A binder for this site on a helix-turn-helix motif protein from Azonexaceae has to satisfy mixed chemistry. Greasy leucines and alanines lie beside positively charged arginines, and the turns between helices expose backbone groups that need hydrogen-bond partners. The structures and binding effects described here may be believable, but all are computed and none is measured.

The target sequence is: MPSALTCLARNASHSSLSGLRRLLGLSQAALAGRLGVSQPHVAQLESQADMHLGTLRRHIAALGGELELVVRFPDQRIEIVLPDNNTPHPPH

The starting antibody Fv is: VH: QVQLVESGGVVVQPGGSLRLSCAASGFTFSDAWMHWVRQAPGKGLEWVSLIIPRLGITHYSDSVKGRFTISRDNSKNSLYLQMNSLRTEDTALYYCAKESVGDDVTEDSFAWGQGTLVTVSS VL: QSVLTQPPSASGTPGQRVTISCSGSSANIDVLGVNWYQHLPGTAPKLLIYSNNQRPSGVPDRFSGSKSGTSASLAISGLQSEDEADYYCAATYRGRPYVFGGGTKLTVL

Predicted complex (target, then binder):
Amino acid sequence: MPSALTCLARNASHSSLSGLRRLLGLSQAALAGRLGVSQPHVAQLESQADMHLGTLRRHIAALGGELELVVRFPDQRIEIVLPDNNTPHPPH
Amino acid sequence: QVQLVESGGVVVQPGGSLRLSCAASGFTFSDAWMHWVRQAPGKGLEWVSLIIPRLGITHYSDSVKGRFTISRDNSKNSLYLQMNSLRTEDTALYYCAKESVGDDVTEDSFAWGQGTLVTVSS
Amino acid sequence: QSVLTQPPSASGTPGQRVTISCSGSSANIDVLGVNWYQHLPGTAPKLLIYSNNQRPSGVPDRFSGSKSGTSASLAISGLQSEDEADYYCAATYRGRPYVFGGGTKLTVL
């Protein structure tokens, strides 16, 4: 089983959220507008080493992406699907 | 002034191909997030595709995925939509749209052209 | 068919307040919120509201937006004849940056 999927092989070499934002052509102000927060708040988020998964998911969505969580073992890759604890769920 | 001018819409037969163009001015095209949106006669707006700069990231609606290809040429400030395997349900007015990447959000922050009409019929 | 549901039509008289609803789900409206677009016949659409309730510079303050749970609403106060148009909500959905609602045709009586 390959250790990486096609989408991982196509990822840019950039590792920071601010770098990714700039590569996608967005100013901090434009990203703040999409998130409904202030520009200083975006600057703070881009500098954080630790953030809630819900915040990261919204951030990646505002960048036009979708957050996938992957655990890699030597012989396989398993995608983790977490419950969405940051939004109300419909009754079922 | 932001300006977007679409062209290339014609009558074409089912199964045919067509390339739409959008000429852009009044903003830094090479940094812009660019969309195609369409409106079939008597219907609402349908988002079609997005191209995000630099990394070659593209998005497509399910209705066109595999048949349409969005592309850009930054040297010509131009956006393109290659449409293959056309179907009668692809008949629509096709708009080019720019999504804001700058500091201020204005009415032009999702600016649109006037559209180009594609008719797919025998 | 859209994953965002709007009434197909709405109406009001000049000076009144009209609301237009947009019903979605946790997969769209709850992710980034809702934009609203005005589409006047024969013209390009234009942005009225972004991020649920934010008004772009240049949009009159009689346009406002709100969101409650998985539903959003556009309100137009002081209705004017020039407000006669189609109105669309839009949100992100399953990695797509935009899906549009079906649209609401607003008639000013």

H: marks the binder's heavy chain and L: its light chain, while target residues have no prefix. Numbering is sequential along each chain. Each trial is compared with the parent, the best design up to that point.

What happens with H:Pro53 to Tyr and H:His59 to Leu? The proline grazes Leu23 and Leu24, and the histidine hydrogen-bonds to the Gly64 backbone. Predicted binding is weaker, and no reliable pose emerges. Leucine cannot make that hydrogen bond, but losing the proline may also reshape the loop.

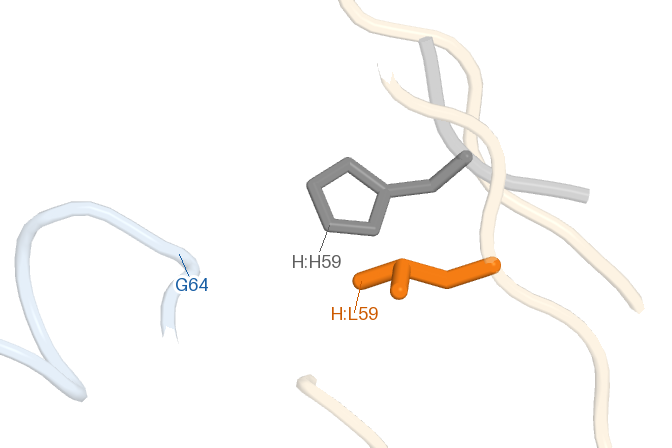
H:His59 to Leu near Gly64, with the old side chain gray, the new one orange and the target blue. Each close-up shows one of several predicted models, with close polar atoms joined by dashes; the text counts only contacts that most of the models share.

How does H:Trp33 to Gln fare alongside H:Ser100 to Gln? The tryptophan hydrogen-bonds to the Leu24 backbone and lies against Leu26, Arg34, Leu63 and Gly64; the serine only brushes Ala30 and Arg34. Computed binding goes down, with the binder's placement uncertain. Losing the broad ring is a likely cause, though the substitutions are not separated.

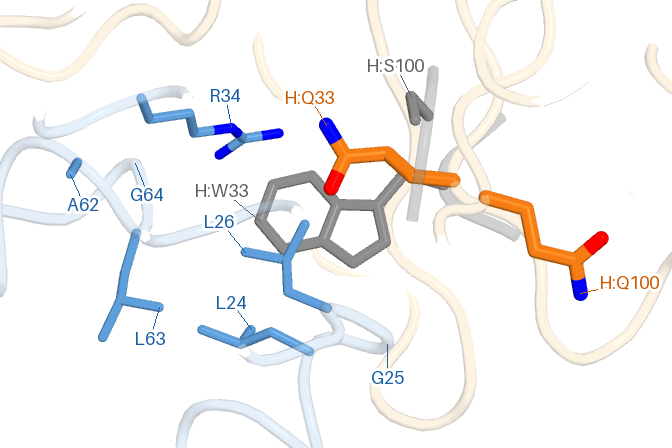
H:Trp33 to Gln and H:Ser100 to Gln, with Leu24, Leu26, Arg34 and Leu63.

What does L:Leu32 to Arg do? The leucine rests on Arg58, Ala61 and Ala62. The substitution is predicted to impair binding and leaves no trustworthy pose. A positive charge probably suits neither the alanines nor the neighboring arginine.

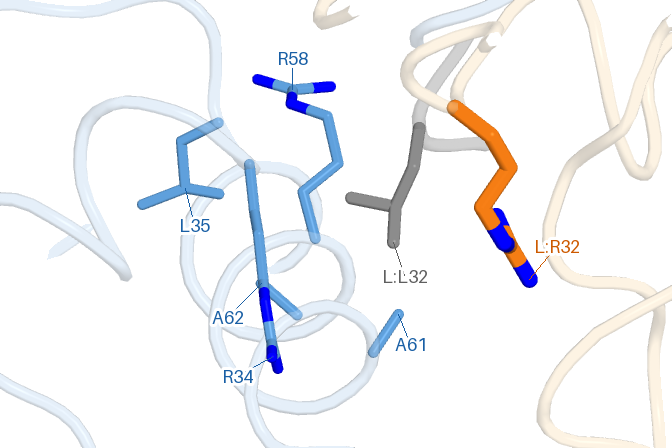
L:Leu32 to Arg laid onto the parent's pose, near Arg58, Ala61 and Ala62.

What follows from H:Glu99 to Asp with L:Ser51 to Asp? The glutamate forms a salt bridge with Arg34, and the serine lightly touches Gly33, Arg34 and Gly36. Predicted affinity falls, and the complex cannot be modelled with confidence. The shorter acid may not reach Arg34, or the new charge at L:51 may sit badly beside target backbone.

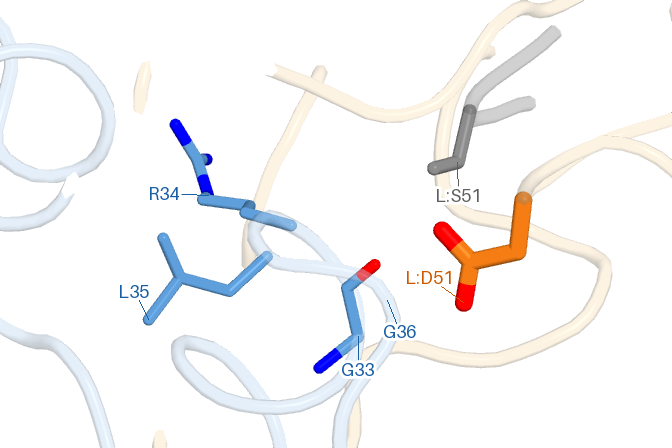
L:Ser51 to Asp beside Gly33, Arg34 and Gly36.

How does the site respond to H:Ile52 to Phe? The isoleucine packs against Leu24. Predicted binding weakens, with no dependable pose. Both side chains are hydrophobic, so size or shape is the likely difficulty.

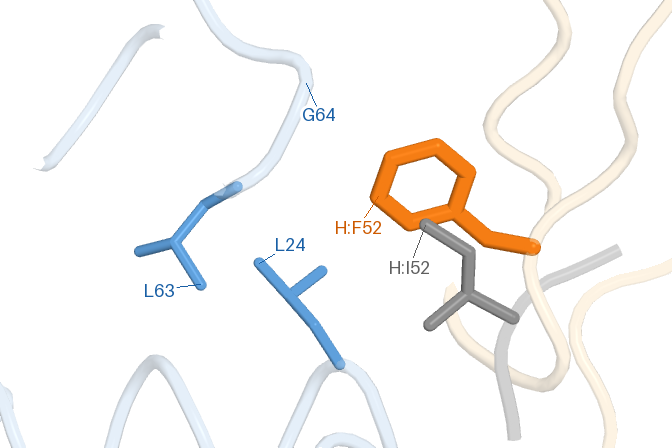
H:Ile52 to Phe near Leu24, Leu63 and Gly64.

What about H:Trp33 to Asp with L:Ser51 to Leu? The tryptophan spans the patch around Leu26 and bonds to the Leu24 backbone, while the serine skims the turn near Gly36. The pair is predicted to impair binding, and the pose is unresolved. Aspartate can neither cover the leucines nor donate that hydrogen bond, although the added leucine may contribute too.

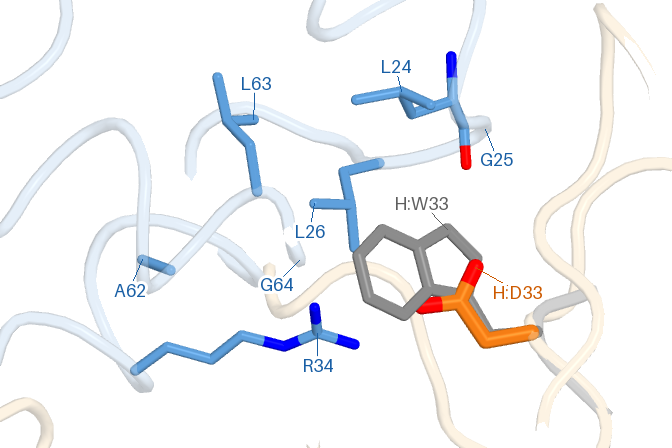
H:Trp33 to Asp laid onto the parent's pose, near Leu24, Leu26 and Arg34.

What is the effect of H:Gly102 to Phe? The glycine's backbone hydrogen-bonds to Ser27. Computed binding stays about level, and the parent is kept. The ring merely grazes Ala29 and Ala30, and the backbone bonds from H:101 and H:102 to the serine are lost. The contacts do not explain why this costs so little.

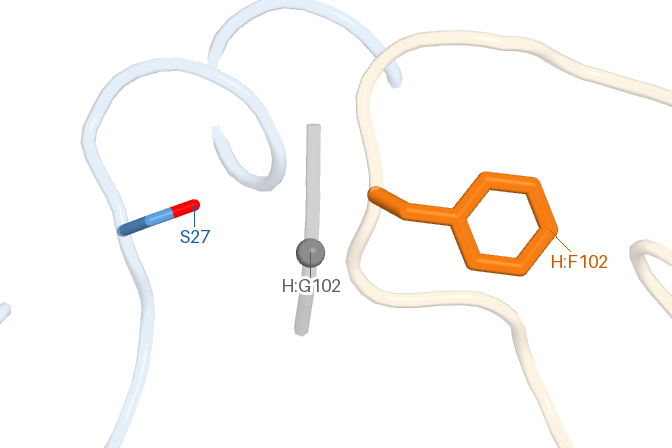
H:Gly102 to Phe beside Ser27.

What comes of L:Arg94 to Tyr? The arginine makes only glancing contact with Glu66. Predicted affinity rises sharply, and this design becomes the parent. The pose shifts, with the tyrosine lying on Arg57 and hydrogen-bonding to the Leu67 backbone. L:Asp30 gains a salt bridge with Arg58, and L:Gly33 pairs backbone to backbone with Arg34 and Leu35, while the heavy chain loses packing on Gly64 and Ala29. Removing a positive charge near the target's arginines may let the light chain settle closer.

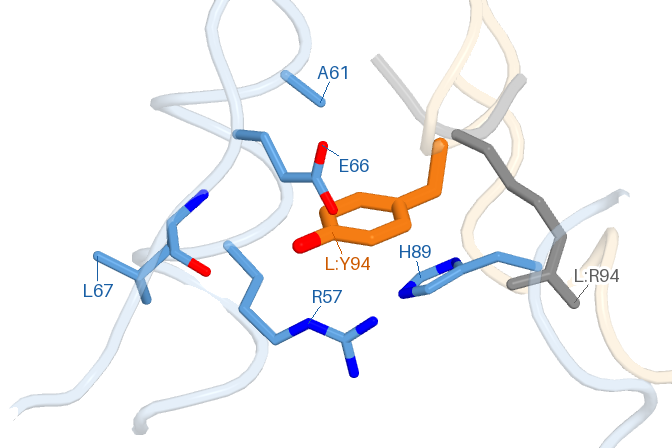
L:Arg94 to Tyr, with the old binder laid onto the new pose, near Arg57, Glu66 and Leu67.

How do H:Val101 to Thr and L:Thr92 to Pro fare together? The valine covers Gly25 and Leu26 and bonds to Ser27 through its backbone; L:Thr92 hydrogen-bonds to Arg34 and touches Ala61. Predicted binding is stronger, and both substitutions are carried forward. H:Thr101 keeps the valine's contacts and adds a hydrogen bond to the Gly25 backbone, while the proline packs against Arg34. A hydroxyl on a similarly shaped side chain could help, as could a stiffer light-chain loop.

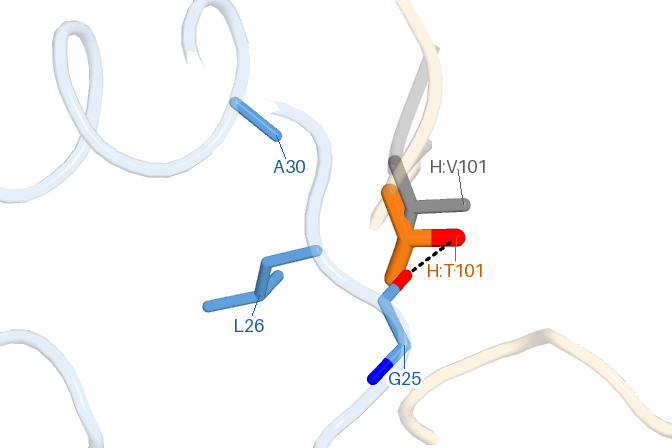
H:Val101 to Thr with Gly25, Leu26 and Ala30.

What happens with L:Asp30 to Phe and L:Leu32 to Trp? In this parent's model the aspartate just brushes Asn86, and the leucine contacts Leu35, Arg58, Ala61 and Ala62. Computed binding goes down steeply. The phenylalanine finds no steady partner, and the tryptophan keeps the leucine's contacts except Leu35. The larger ring may fit poorly between the helices, and the lost negative charge may also matter.

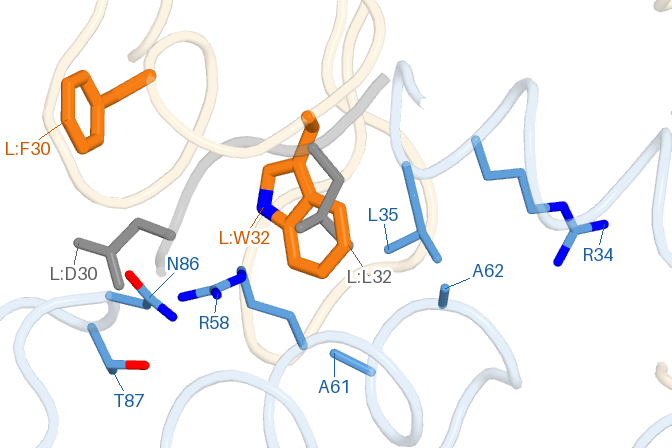
L:Leu32 to Trp and L:Asp30 to Phe, with Leu35, Arg58, Ala61, Ala62 and Asn86.

What do L:Tyr93 to Ile and L:Tyr94 to Val do? The tyrosines now lie against Pro88 and Thr87, respectively, in the target's tail. The pair is predicted to improve binding and gives the new parent. Valine nestles against Arg57, Arg58 and Ala61, while isoleucine only skims Ala61. Compact side chains on a helix may offer steadier packing than rings on a probably flexible tail, though neither substitution can take sole credit.

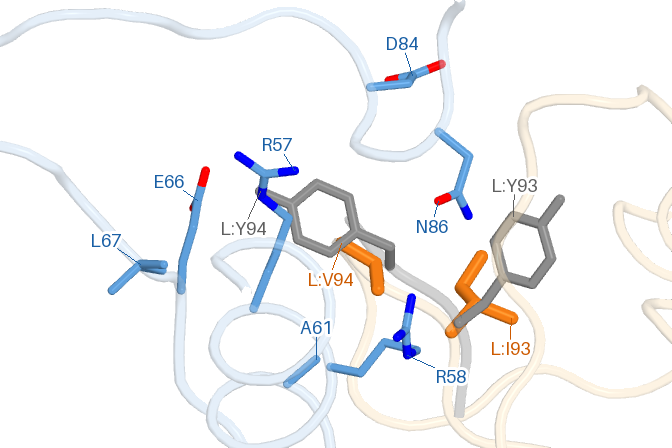
L:Tyr94 to Val and L:Tyr93 to Ile, with Arg57, Arg58 and Ala61.

How does L:Asn28 to Lys compare? The asparagine makes slight contact with Asp84. Predicted affinity is essentially unchanged, so the parent stays. The lysine touches Asn85 and His89, and its backbone bonds to that of Asn86. Contacts with the tail seem to add little.

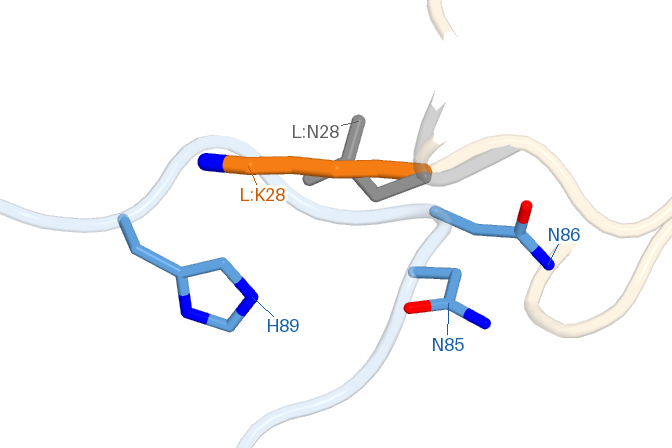
L:Asn28 to Lys, with the old binder laid onto the new pose, near Asn85, Asn86 and His89.

What follows from L:Ser51 to Ala with L:Ile93 to Gln? The serine sits against the target's Gly33, and the isoleucine grazes Ala61. Predicted binding is much weaker. Alanine keeps the glycine contact, but glutamine has no lasting partner. L:Asp30 loses its salt bridge to Arg58 as L:Val31 moves onto that arginine, and L:Leu32 loses Ala61. The cost may come from disturbing this neighboring loop.

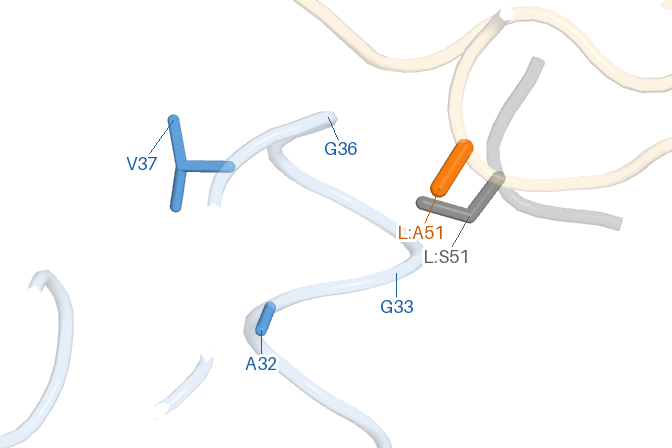
L:Ser51 to Ala near the target's Ala32, Gly33 and Gly36.

What about H:Thr106 to Glu with L:Pro92 to Glu? The threonine has no steady target contact, and the proline rests on Arg34. Predicted affinity falls a long way. H:Glu106 finds no partner, whereas L:Glu92 forms a salt bridge with Arg34. However, L:Asp30 leaves Arg58 and L:Leu32 leaves Leu35, which suggests that a new charge pair need not repay the rearrangement around it.

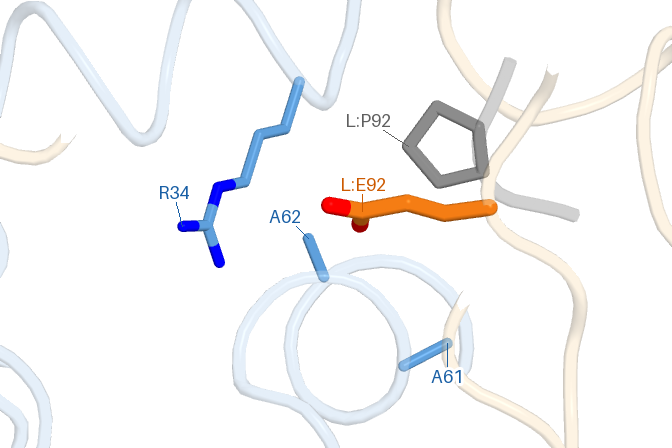
L:Pro92 to Glu with Arg34, Ala61 and Ala62.

What is the effect of L:Asp30 to Glu? The aspartate packs against Arg58 and forms a salt bridge with it. This substitution is predicted to impair binding severely. Glutamate holds no steady contact, L:Leu32 loses Ala61, and L:Val94 loses Arg58 and Ala61, although L:Val31 now touches Arg58. Since the charge is the same, the side chain's length and geometry appear to matter.

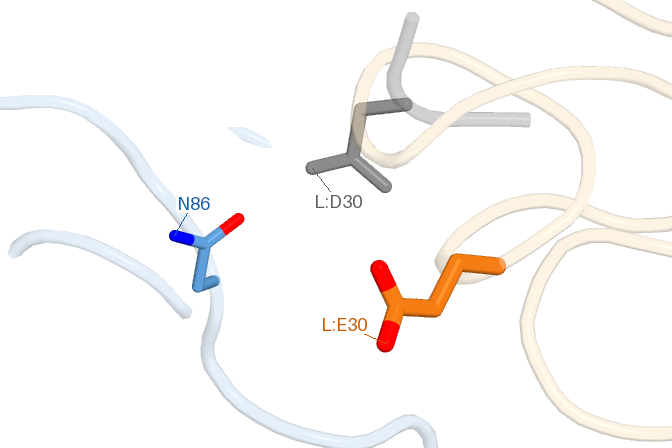
L:Asp30 to Glu, with the old binder laid onto the new pose, near Asn86.

How do H:Trp33 to Tyr and L:Pro92 to Trp fare? The tryptophan bonds to the Leu24 backbone and covers Leu26, Arg34 and Leu63, while the proline also touches Arg34. Computed binding goes down markedly. Tyrosine keeps the hydrogen bond but misses Leu63, and L:Trp92 still meets Arg34. H:Ile52 loses Leu24, and Arg34 loses its packing with H:Glu99 and its bond to the L:Pro97 backbone. Reduced leucine coverage and crowding around the arginine are both possible causes.

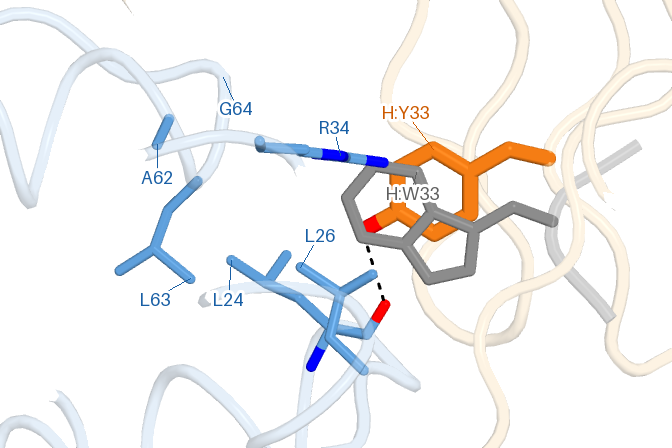
H:Trp33 to Tyr with Leu24, Leu26, Arg34 and Leu63.

What comes of L:Tyr98 to Asp? The tyrosine only just reaches Arg34. Predicted binding becomes far weaker. The aspartate makes no stable contact, H:Glu99 stops packing on Arg34, and the L:Asp30 salt bridge breaks, despite a few new contacts elsewhere. The ring may support the binder's own loops more than it grips the target.

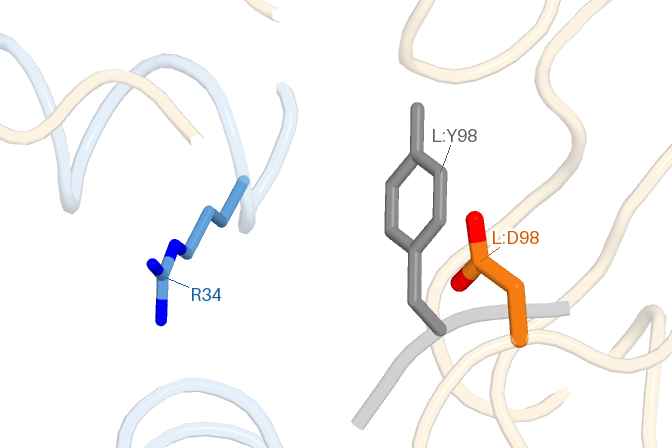
L:Tyr98 to Asp near Arg34.

What does L:Gly33 to Glu do? This glycine hydrogen-bonds, backbone to backbone, with Arg34 and Leu35. Predicted affinity falls heavily, and no credible pose remains. Such a close approach probably leaves no room for a side chain this large.

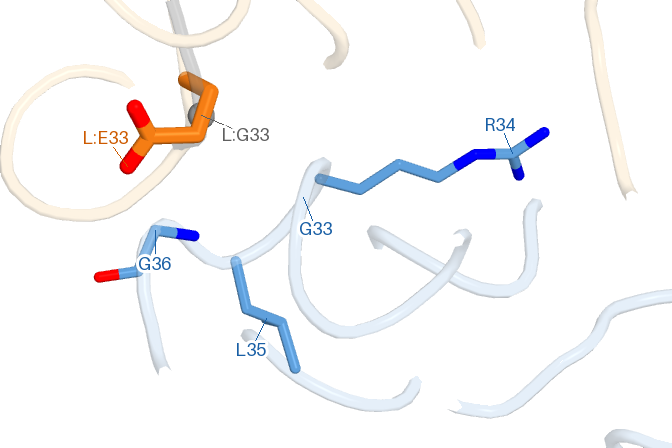
L:Gly33 to Glu beside the target's Gly33, Arg34, Leu35 and Gly36.

The best design overall carries H:Val101 to Thr, L:Thr92 to Pro, L:Tyr93 to Ile and L:Arg94 to Val, the last by way of tyrosine. Its predicted binding is much stronger than the starting design's, and its interface is modelled with confidence.

Its sequence is: VH: QVQLVESGGVVVQPGGSLRLSCAASGFTFSDAWMHWVRQAPGKGLEWVSLIIPRLGITHYSDSVKGRFTISRDNSKNSLYLQMNSLRTEDTALYYCAKESTGDDVTEDSFAWGQGTLVTVSS VL: QSVLTQPPSASGTPGQRVTISCSGSSANIDVLGVNWYQHLPGTAPKLLIYSNNQRPSGVPDRFSGSKSGTSASLAISGLQSEDEADYYCAAPIVGRPYVFGGGTKLTVL

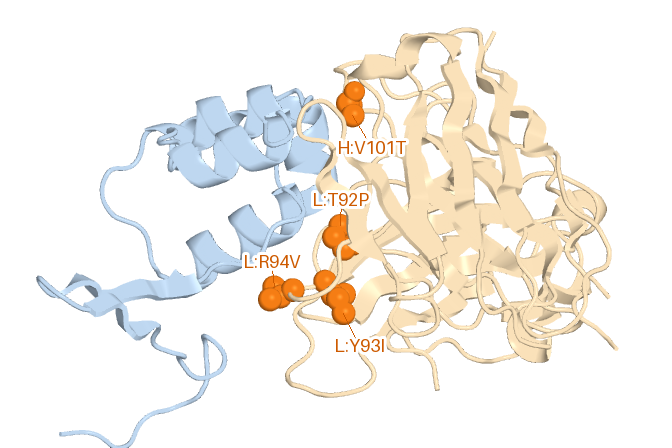
The final complex, with the target pale blue, the binder pale orange and side chains that differ from the start as orange spheres.

The predictions favor a binder that surrounds Arg34 and covers the nearby leucines. That means a broad ring with a hydrogen-bond donor at H:Trp33, a compact hydrophobe at H:Ile52, an acid reaching Arg34 at H:Glu99, and L:Pro92 against the same arginine. Exposed target backbone is served by H:Thr101 at Gly25 and Ser27, H:His59 at Gly64, and L:Gly33, with no side chain, at Arg34 and Leu35. On the helix carrying Arg58, the models favor the short acid L:Asp30, flanked by modest hydrophobes at L:Leu32 and L:Val94.

They disfavor positive charge at L:32 or L:94, extra bulk at H:52 or L:33, a longer acid at L:30, and an acid in place of L:Tyr98. Added contacts with the tail bring little predicted benefit. Other preferences, including those at H:33 and L:92, are less certain because they rest on paired substitutions.